Reading a nanobody interface, edit by edit

How can a binder grip a surface that mixes small nonpolar side chains with charged ones? Nonpolar groups need a close fit to exclude water, while charges need water or a suitable partner. The target here, a YCII-related domain-containing protein, poses this problem on a mostly helical patch bordered by loops. Every structure and outcome below is a computed prediction, and none comes from an experiment.

Target sequence: MFVLELSYTAPLEAVDALLPDHVAWLDGLYEQGVFLASGRKEPREGGVILAVAGDRARIEEITAGDPFVRAGVCAYRVTEFVATKTAPGLERYRETLG

Starting nanobody: EVQLVESGGGLVQPGGSLRLSCAASGRTSNIIFDGWFRQAPGQEREFVALIIWKDGKTDYSDSAKGRFTISRDNAKNTVYLQMNSLKPEDTGVYFCAAAVRNKPVELYWGQGTQVTVSS

The predicted pose of the binder on its target:
Amino acid sequence: MFVLELSYTAPLEAVDALLPDHVAWLDGLYEQGVFLASGRKEPREGGVILAVAGDRARIEEITAGDPFVRAGVCAYRVTEFVATKTAPGLERYRETLG
Amino acid sequence: EVQLVESGGGLVQPGGSLRLSCAASGRTSNIIFDGWFRQAPGQEREFVALIIWKDGKTDYSDSAKGRFTISRDNAKNTVYLQMNSLKPEDTGVYFCAAAVRNKPVELYWGQGTQVTVSS
């Protein structure tokens, strides 16, 4: 499982101009079952995405396709973790250490 | 494809003014924003100013506010940076950039134009 931390590297006017494109890209990845949840950071300096499918190489390829990255208005930090505990109802995402 | 060509750089004394131009050609109908960035020797490229194509909203770096003005001429597909009250720390190569909604979104850069502020 991956945490995709997105940090804005351009003024919010440029980010806002691309927001519809970014949301369309998000919707595609939600539809594919890759993303589970996402949201805006508080304060508004970026966002966070929880990805539940793919390996690191695939996740990095996916982030490179984000319109925010393509326009140079954000950078990603990708953290991989093993989700050994989940809330009730989310057991299908539970992972084992091996 | 979009091509960007900067012009208007040069040598100027402190307190002087320059006007940079960025002429866009090719498929310019889908520009999201245009911006100016600069790079001093040994430094990373830094944001100076931008303008949103759709509504004309602008933003400036702290160092540019009050001294620089970004504007555009849609008929000529050209973005301008009027630089007043120039300081030695404004010295660098100034790059024009445009984000274009090409499916996917792409960022295009010009070749850069040198600005030197020296006495």

Residues are numbered sequentially along each chain, not by an antibody scheme. All edits are in the nanobody, in or beside its binding loops CDR1, CDR2 and CDR3. Each variant is compared with its parent, the best design so far.

Problem: What happens on changing isoleucine 31 to threonine in CDR1 and leucine 107 to arginine in CDR3?

Solution: The predicted effect is negative, and the variant has no reliable pose. Ile31 has no steady contact to lose, but Leu107 rests on target Ala71. A positive charge may be unwelcome so near target Arg70, though the edits are not tested apart.

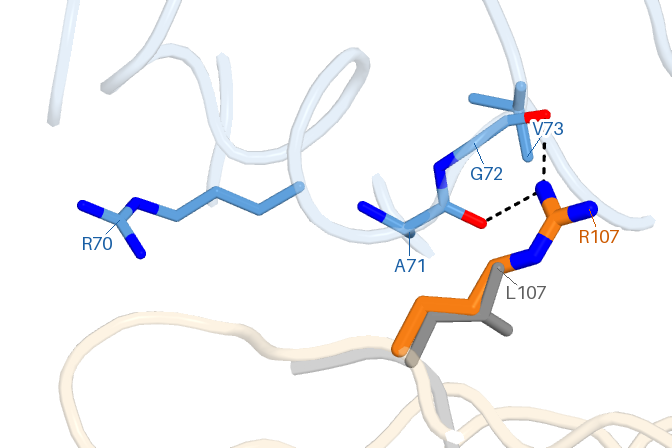
Leucine 107 to arginine by target Arg70, Ala71 and Val73, with the old side chain gray, the new one orange and the target blue. Throughout, dashed lines are the polar contacts of just the one model drawn; the description keeps to bonds found in a majority of the models.

Problem: How does phenylalanine 33 to tryptophan, in CDR1, fare?

Solution: Its predicted effect is negative, with placement uncertain. Phe33 lies against target Ala14 and Val73, where a double ring may be too bulky.

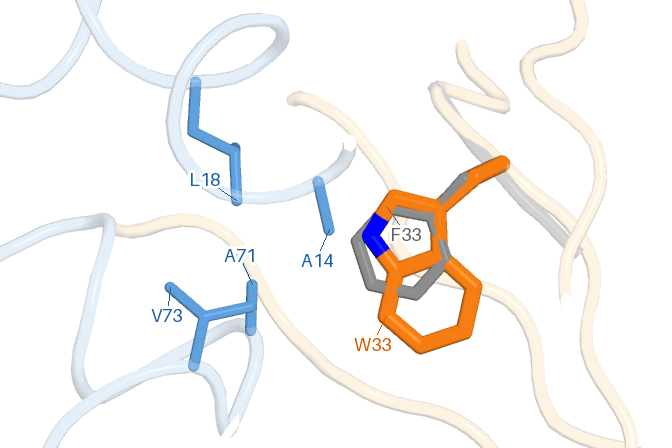
Phenylalanine 33 to tryptophan, overlaid on the parent's pose near target Ala14 and Val73.

Problem: What about leucine 50 to asparagine in CDR2, with valine 105 to phenylalanine in CDR3?

Solution: The predicted effect is strongly negative, and no dependable pose emerges. Leu50 covers target Pro11, while Val105 nestles among target Leu18, Asp21, Pro67 and Ala71. Added polarity at the first site or crowding at the second could be responsible.

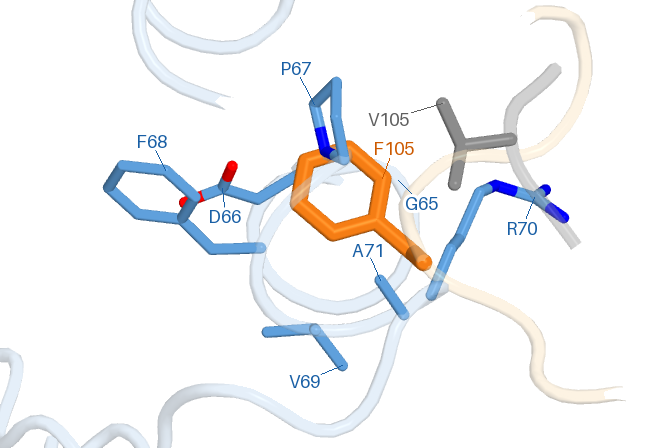
Valine 105 to phenylalanine, overlaid on the parent's pose near target Pro67 and Ala71.

Problem: What does alanine 99 to valine do in CDR3?

Solution: The predicted effect is positive, making this the new parent. Ala99 only grazes target Ala71, whereas valine sits firmly against it, probably filling a gap. Nearby, Phe33 trades target Val73 for Leu18, and Val105 loses target Ala71.

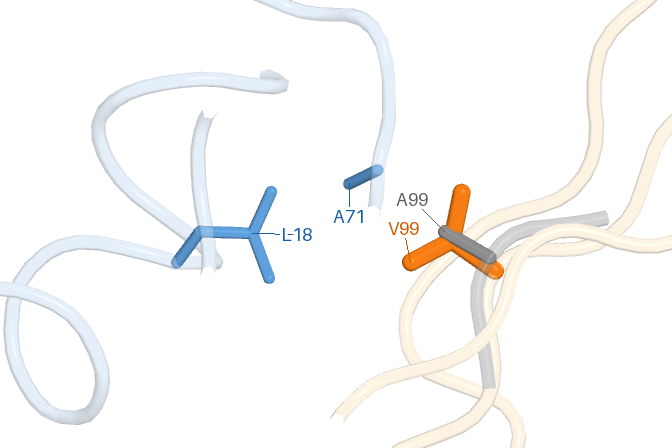
Alanine 99 to valine beside target Leu18 and Ala71.

Problem: What follows from phenylalanine 33 to histidine?

Solution: A negative effect is predicted. Histidine keeps target Ala14 but loses Leu18, and its polar ring may suit these nonpolar neighbors poorly. Val99 now reaches target Leu18 and binder Glu106 pairs with target Arg70, without making up the difference.

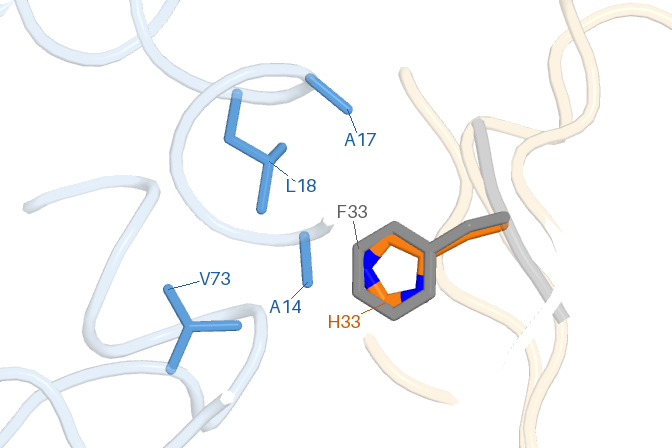
Phenylalanine 33 to histidine near target Ala14 and Leu18.

Problem: Consider phenylalanine 33 to glutamine, leucine 50 to lysine, aspartate 59 to leucine in CDR2, and arginine 101 to threonine in CDR3. What results?

Solution: Together they have a strongly negative predicted effect and leave the pose unresolved. Polar groups replace nonpolar cover for target Ala14, Leu18 and Pro11. Threonine also cannot reproduce Arg101's salt bridge to target Asp21. Any benefit from removing Asp59's charge near target Glu13 is hidden.

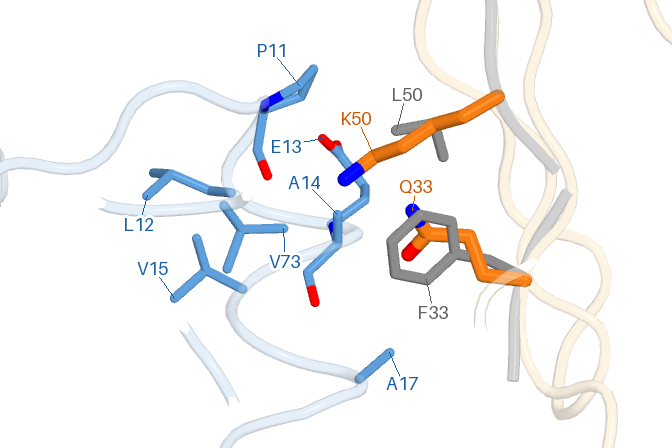
Phenylalanine 33 to glutamine and leucine 50 to lysine, overlaid on the parent's pose near target Pro11 and Ala14.

Problem: How does CDR2 respond to leucine 50 to arginine plus isoleucine 52 to aspartate?

Solution: The predicted effect is sharply negative, with no trustworthy pose. Leu50 meets target Pro11, and Ile52 meets target Glu13 and Ala17. Burying charges here is probably costly, and the aspartate may repel Glu13.

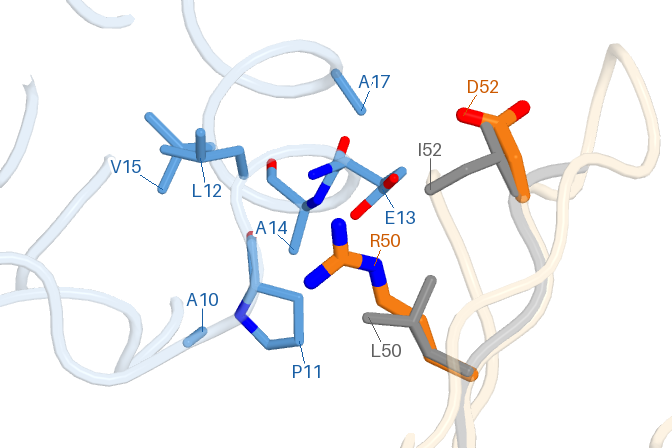
Leucine 50 to arginine and isoleucine 52 to aspartate, overlaid on the parent's pose near target Pro11, Glu13 and Ala17.

Problem: Does glutamate 106 to aspartate, in CDR3, matter?

Solution: The predicted effect is about neutral, so the parent stays. Glu106 has no steady partner, while aspartate forms a salt bridge with target Arg70. Water may compete well enough to cancel the gain.

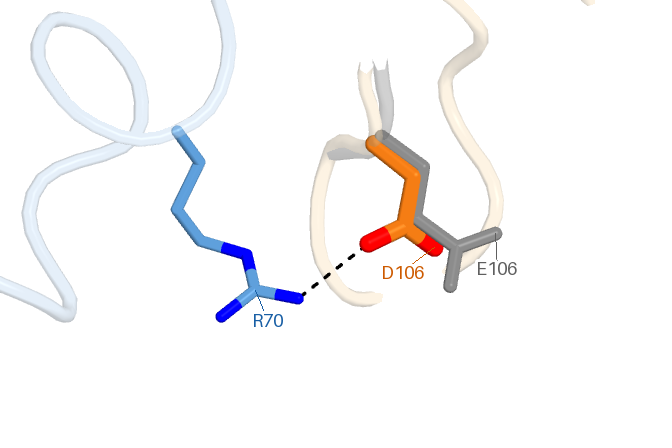
Glutamate 106 to aspartate beside target Arg70.

Problem: What if glutamate 106 to aspartate comes with proline 104 to tyrosine in CDR3, and asparagine 30 to glycine and aspartate 34 to asparagine in CDR1?

Solution: The predicted effect is positive, and all four edits carry forward. Tyr104 takes over proline's contact with target Arg70, which Asp106 again bridges. Positions 30 and 34 have no steady contact before or after, and Arg101 loses its hydrogen bond to the backbone of target Ala17. An aromatic face suits arginine's flat, charged end, but no single edit can be credited.

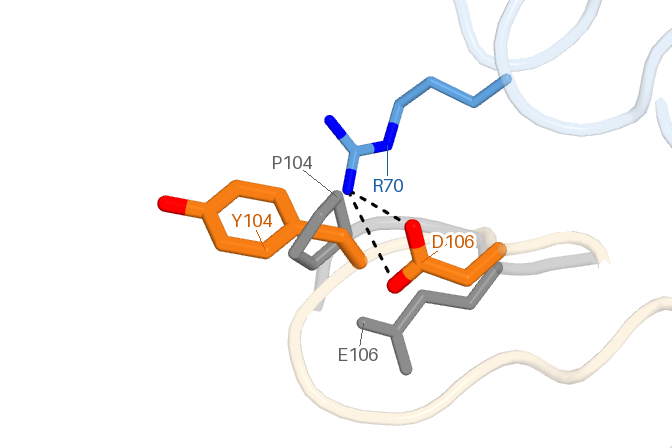
Proline 104 to tyrosine and glutamate 106 to aspartate around target Arg70.

Problem: What comes of leucine 50 to alanine with leucine 107 to aspartate?

Solution: The prediction is a large negative effect and an uncertain pose. In the parent, Leu107 touches target Ala71 and shares a backbone hydrogen bond with target Arg70. Both edits remove nonpolar surface, probably uncovering target Pro11 and Ala71.

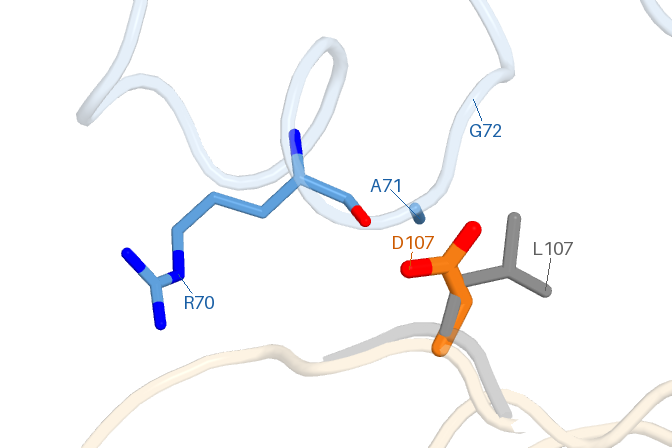
Leucine 107 to aspartate, overlaid on the parent's pose near target Arg70 and Ala71.

Problem: And phenylalanine 33 to asparagine with leucine 107 to phenylalanine?

Solution: This pair's predicted effect is strongly negative, again without a reliable pose. Asparagine offers target Ala14 and Leu18 little nonpolar surface, and a ring may fit awkwardly against target Ala71.

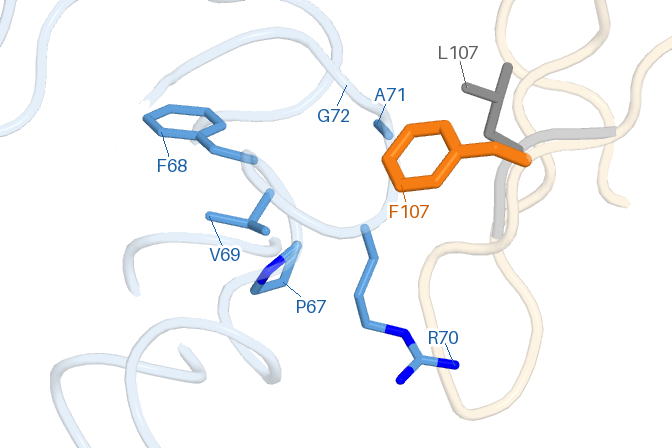
Leucine 107 to phenylalanine, overlaid on the parent's pose near target Arg70 and Ala71.

Problem: What happens with aspartate 59 to glutamate, arginine 101 to phenylalanine, aspartate 106 to threonine and leucine 107 to alanine?

Solution: The predicted effect is heavily negative, and placement is unclear. The edits remove the charges that pair with target Asp21 and Arg70, shrink the side chain facing target Ala71 and keep an acid near target Glu13. Any of these may contribute.

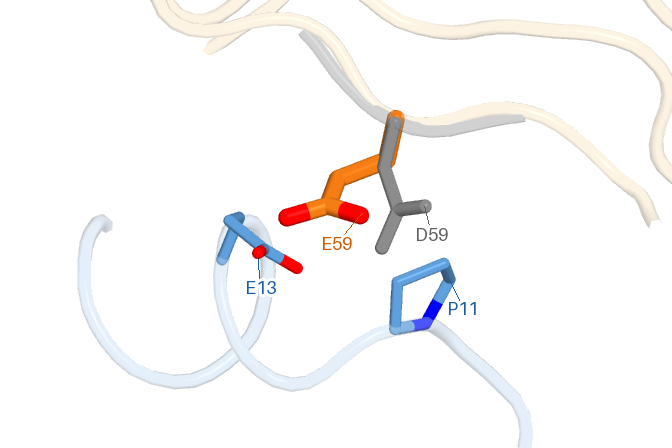
Aspartate 59 to glutamate, overlaid on the parent's pose near target Pro11 and Glu13.

Problem: How do leucine 50 to phenylalanine, aspartate 59 to leucine, tyrosine 104 to isoleucine and leucine 107 to isoleucine combine?

Solution: Their predicted effect is strongly negative. Phe50 loses target Pro11, Ile104 merely brushes target Arg70, and binder Ile32 and Ile52 both lose target Ala17. There are gains too: Leu59 reaches target Ala14, Ile107 adds contact with target Arg70, Phe33 meets target Ala17, and binder Lys57 pairs with target Glu13. New contacts apparently cannot replace the original fit.

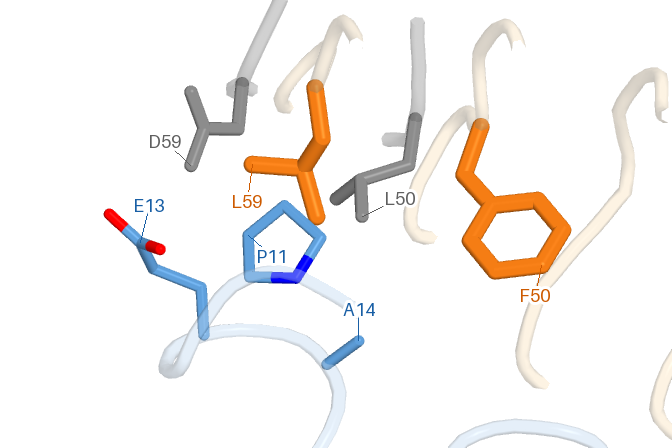
Aspartate 59 to leucine and leucine 50 to phenylalanine near target Pro11, Glu13 and Ala14.

Problem: What does leucine 107 to tyrosine do alone?

Solution: It has a large negative predicted effect, and the pose becomes unreliable. This isolates position 107, suggesting that leucine's shape suits target Ala71 better than a long ring does.

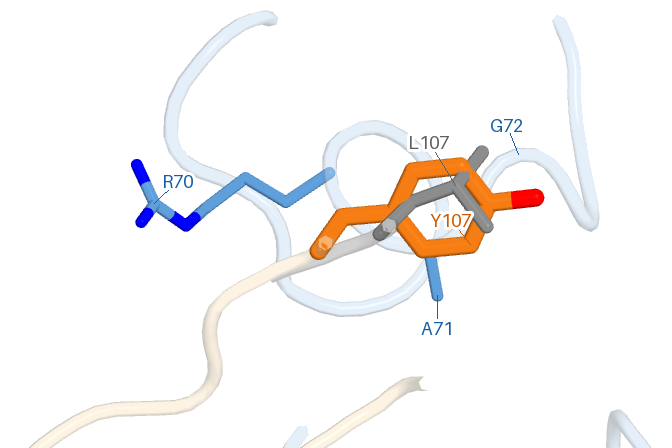
Leucine 107 to tyrosine beside target Arg70, Ala71 and Gly72.

Problem: What about phenylalanine 33 to leucine with aspartate 59 to serine?

Solution: The predicted effect is positive, and this variant becomes the parent. Leu33 keeps target Ala14 but releases Leu18. Ser59 keeps target Pro11 but no longer presses an acid against target Glu13. Relief of repulsion is a plausible cause, although the edits are not separated.

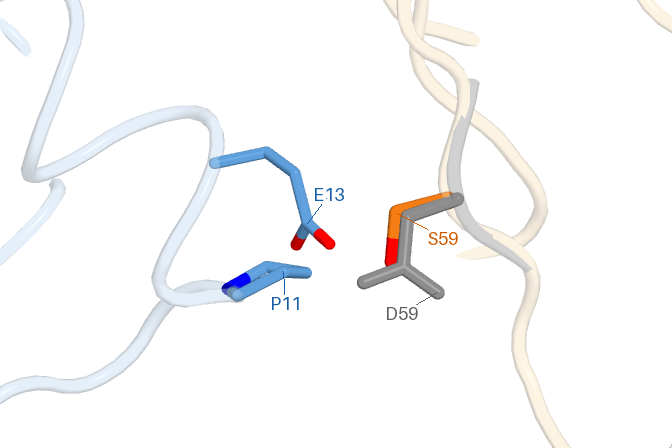
Aspartate 59 to serine near target Pro11 and Glu13.

Problem: How does valine 105 to methionine compare?

Solution: Here the predicted effect is negative. Both residues touch target Leu18, Asp21, Pro67 and Ala71 and make a backbone hydrogen bond to target Arg70, so the contacts do not explain it. Methionine's length and flexibility may carry a cost.

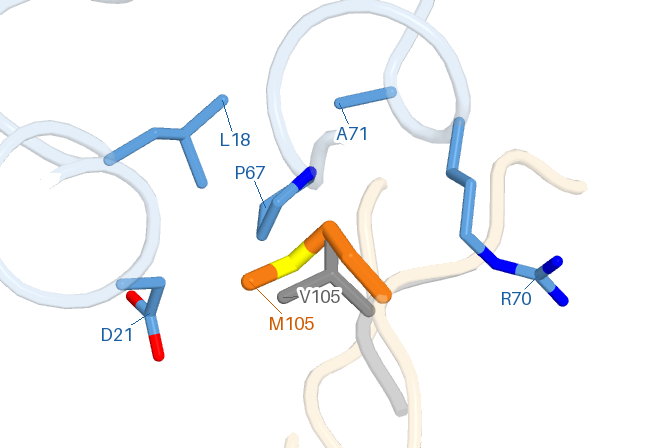
Valine 105 to methionine among target Leu18, Asp21, Pro67 and Ala71.

Problem: What results from isoleucine 32 to valine in CDR1, with arginine 101 to tyrosine?

Solution: A strongly negative effect is predicted, with no dependable pose. Valine shortens the side chain that lies on target Ala17 and Leu18, and tyrosine cannot form the salt bridge to target Asp21. Either loss could matter.

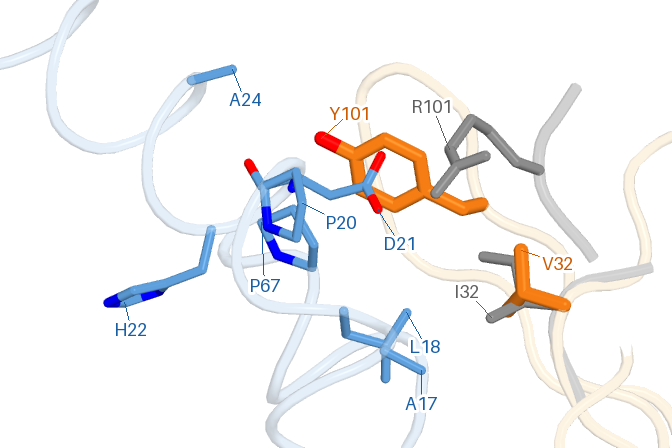
Isoleucine 32 to valine and arginine 101 to tyrosine, overlaid on the parent's pose near target Ala17, Leu18 and Asp21.

The best design overall is the parent carrying Gly30, Leu33, Asn34, Ser59, Val99, Tyr104 and Asp106. It is predicted to be far better than the start, and its interface is modelled with confidence.

Final nanobody: EVQLVESGGGLVQPGGSLRLSCAASGRTSGIILNGWFRQAPGQEREFVALIIWKDGKTSYSDSAKGRFTISRDNAKNTVYLQMNSLKPEDTGVYFCAAVVRNKYVDLYWGQGTQVTVSS

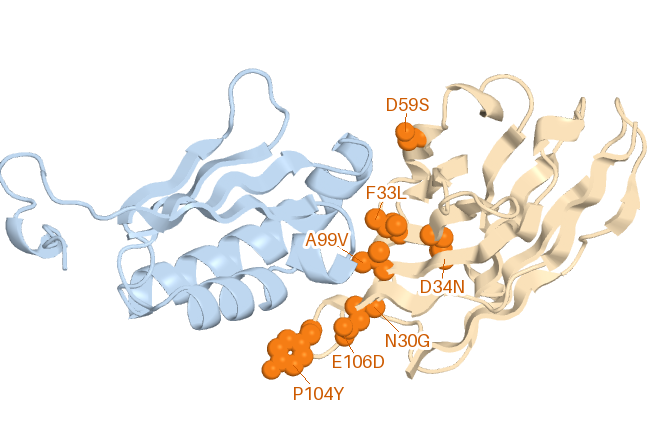
The final complex, with the target pale blue, the binder pale orange and side chains that differ from the start as orange spheres.

The predictions favor closely fitted, mostly medium-sized nonpolar side chains. Binder Phe47, in the framework, and Leu50 cover target Pro11, while Ile32, Leu33 and Ile52 line the helix bearing target Ala14, Ala17 and Leu18. Val99, Val105 and Leu107 gather around target Ala71. Among polar groups, the favored design has Arg101 opposite target Asp21, Tyr104 and Asp106 at target Arg70, and a small neutral residue at 59 near target Glu13.

The predictions disfavor tryptophan or polar residues at 33, larger side chains at 105 and tyrosine at 107. Every variant replacing Leu50 or Arg101 also fares much worse, though always with other edits present. What they favor is filling small gaps while preserving the existing fit and charge pairs.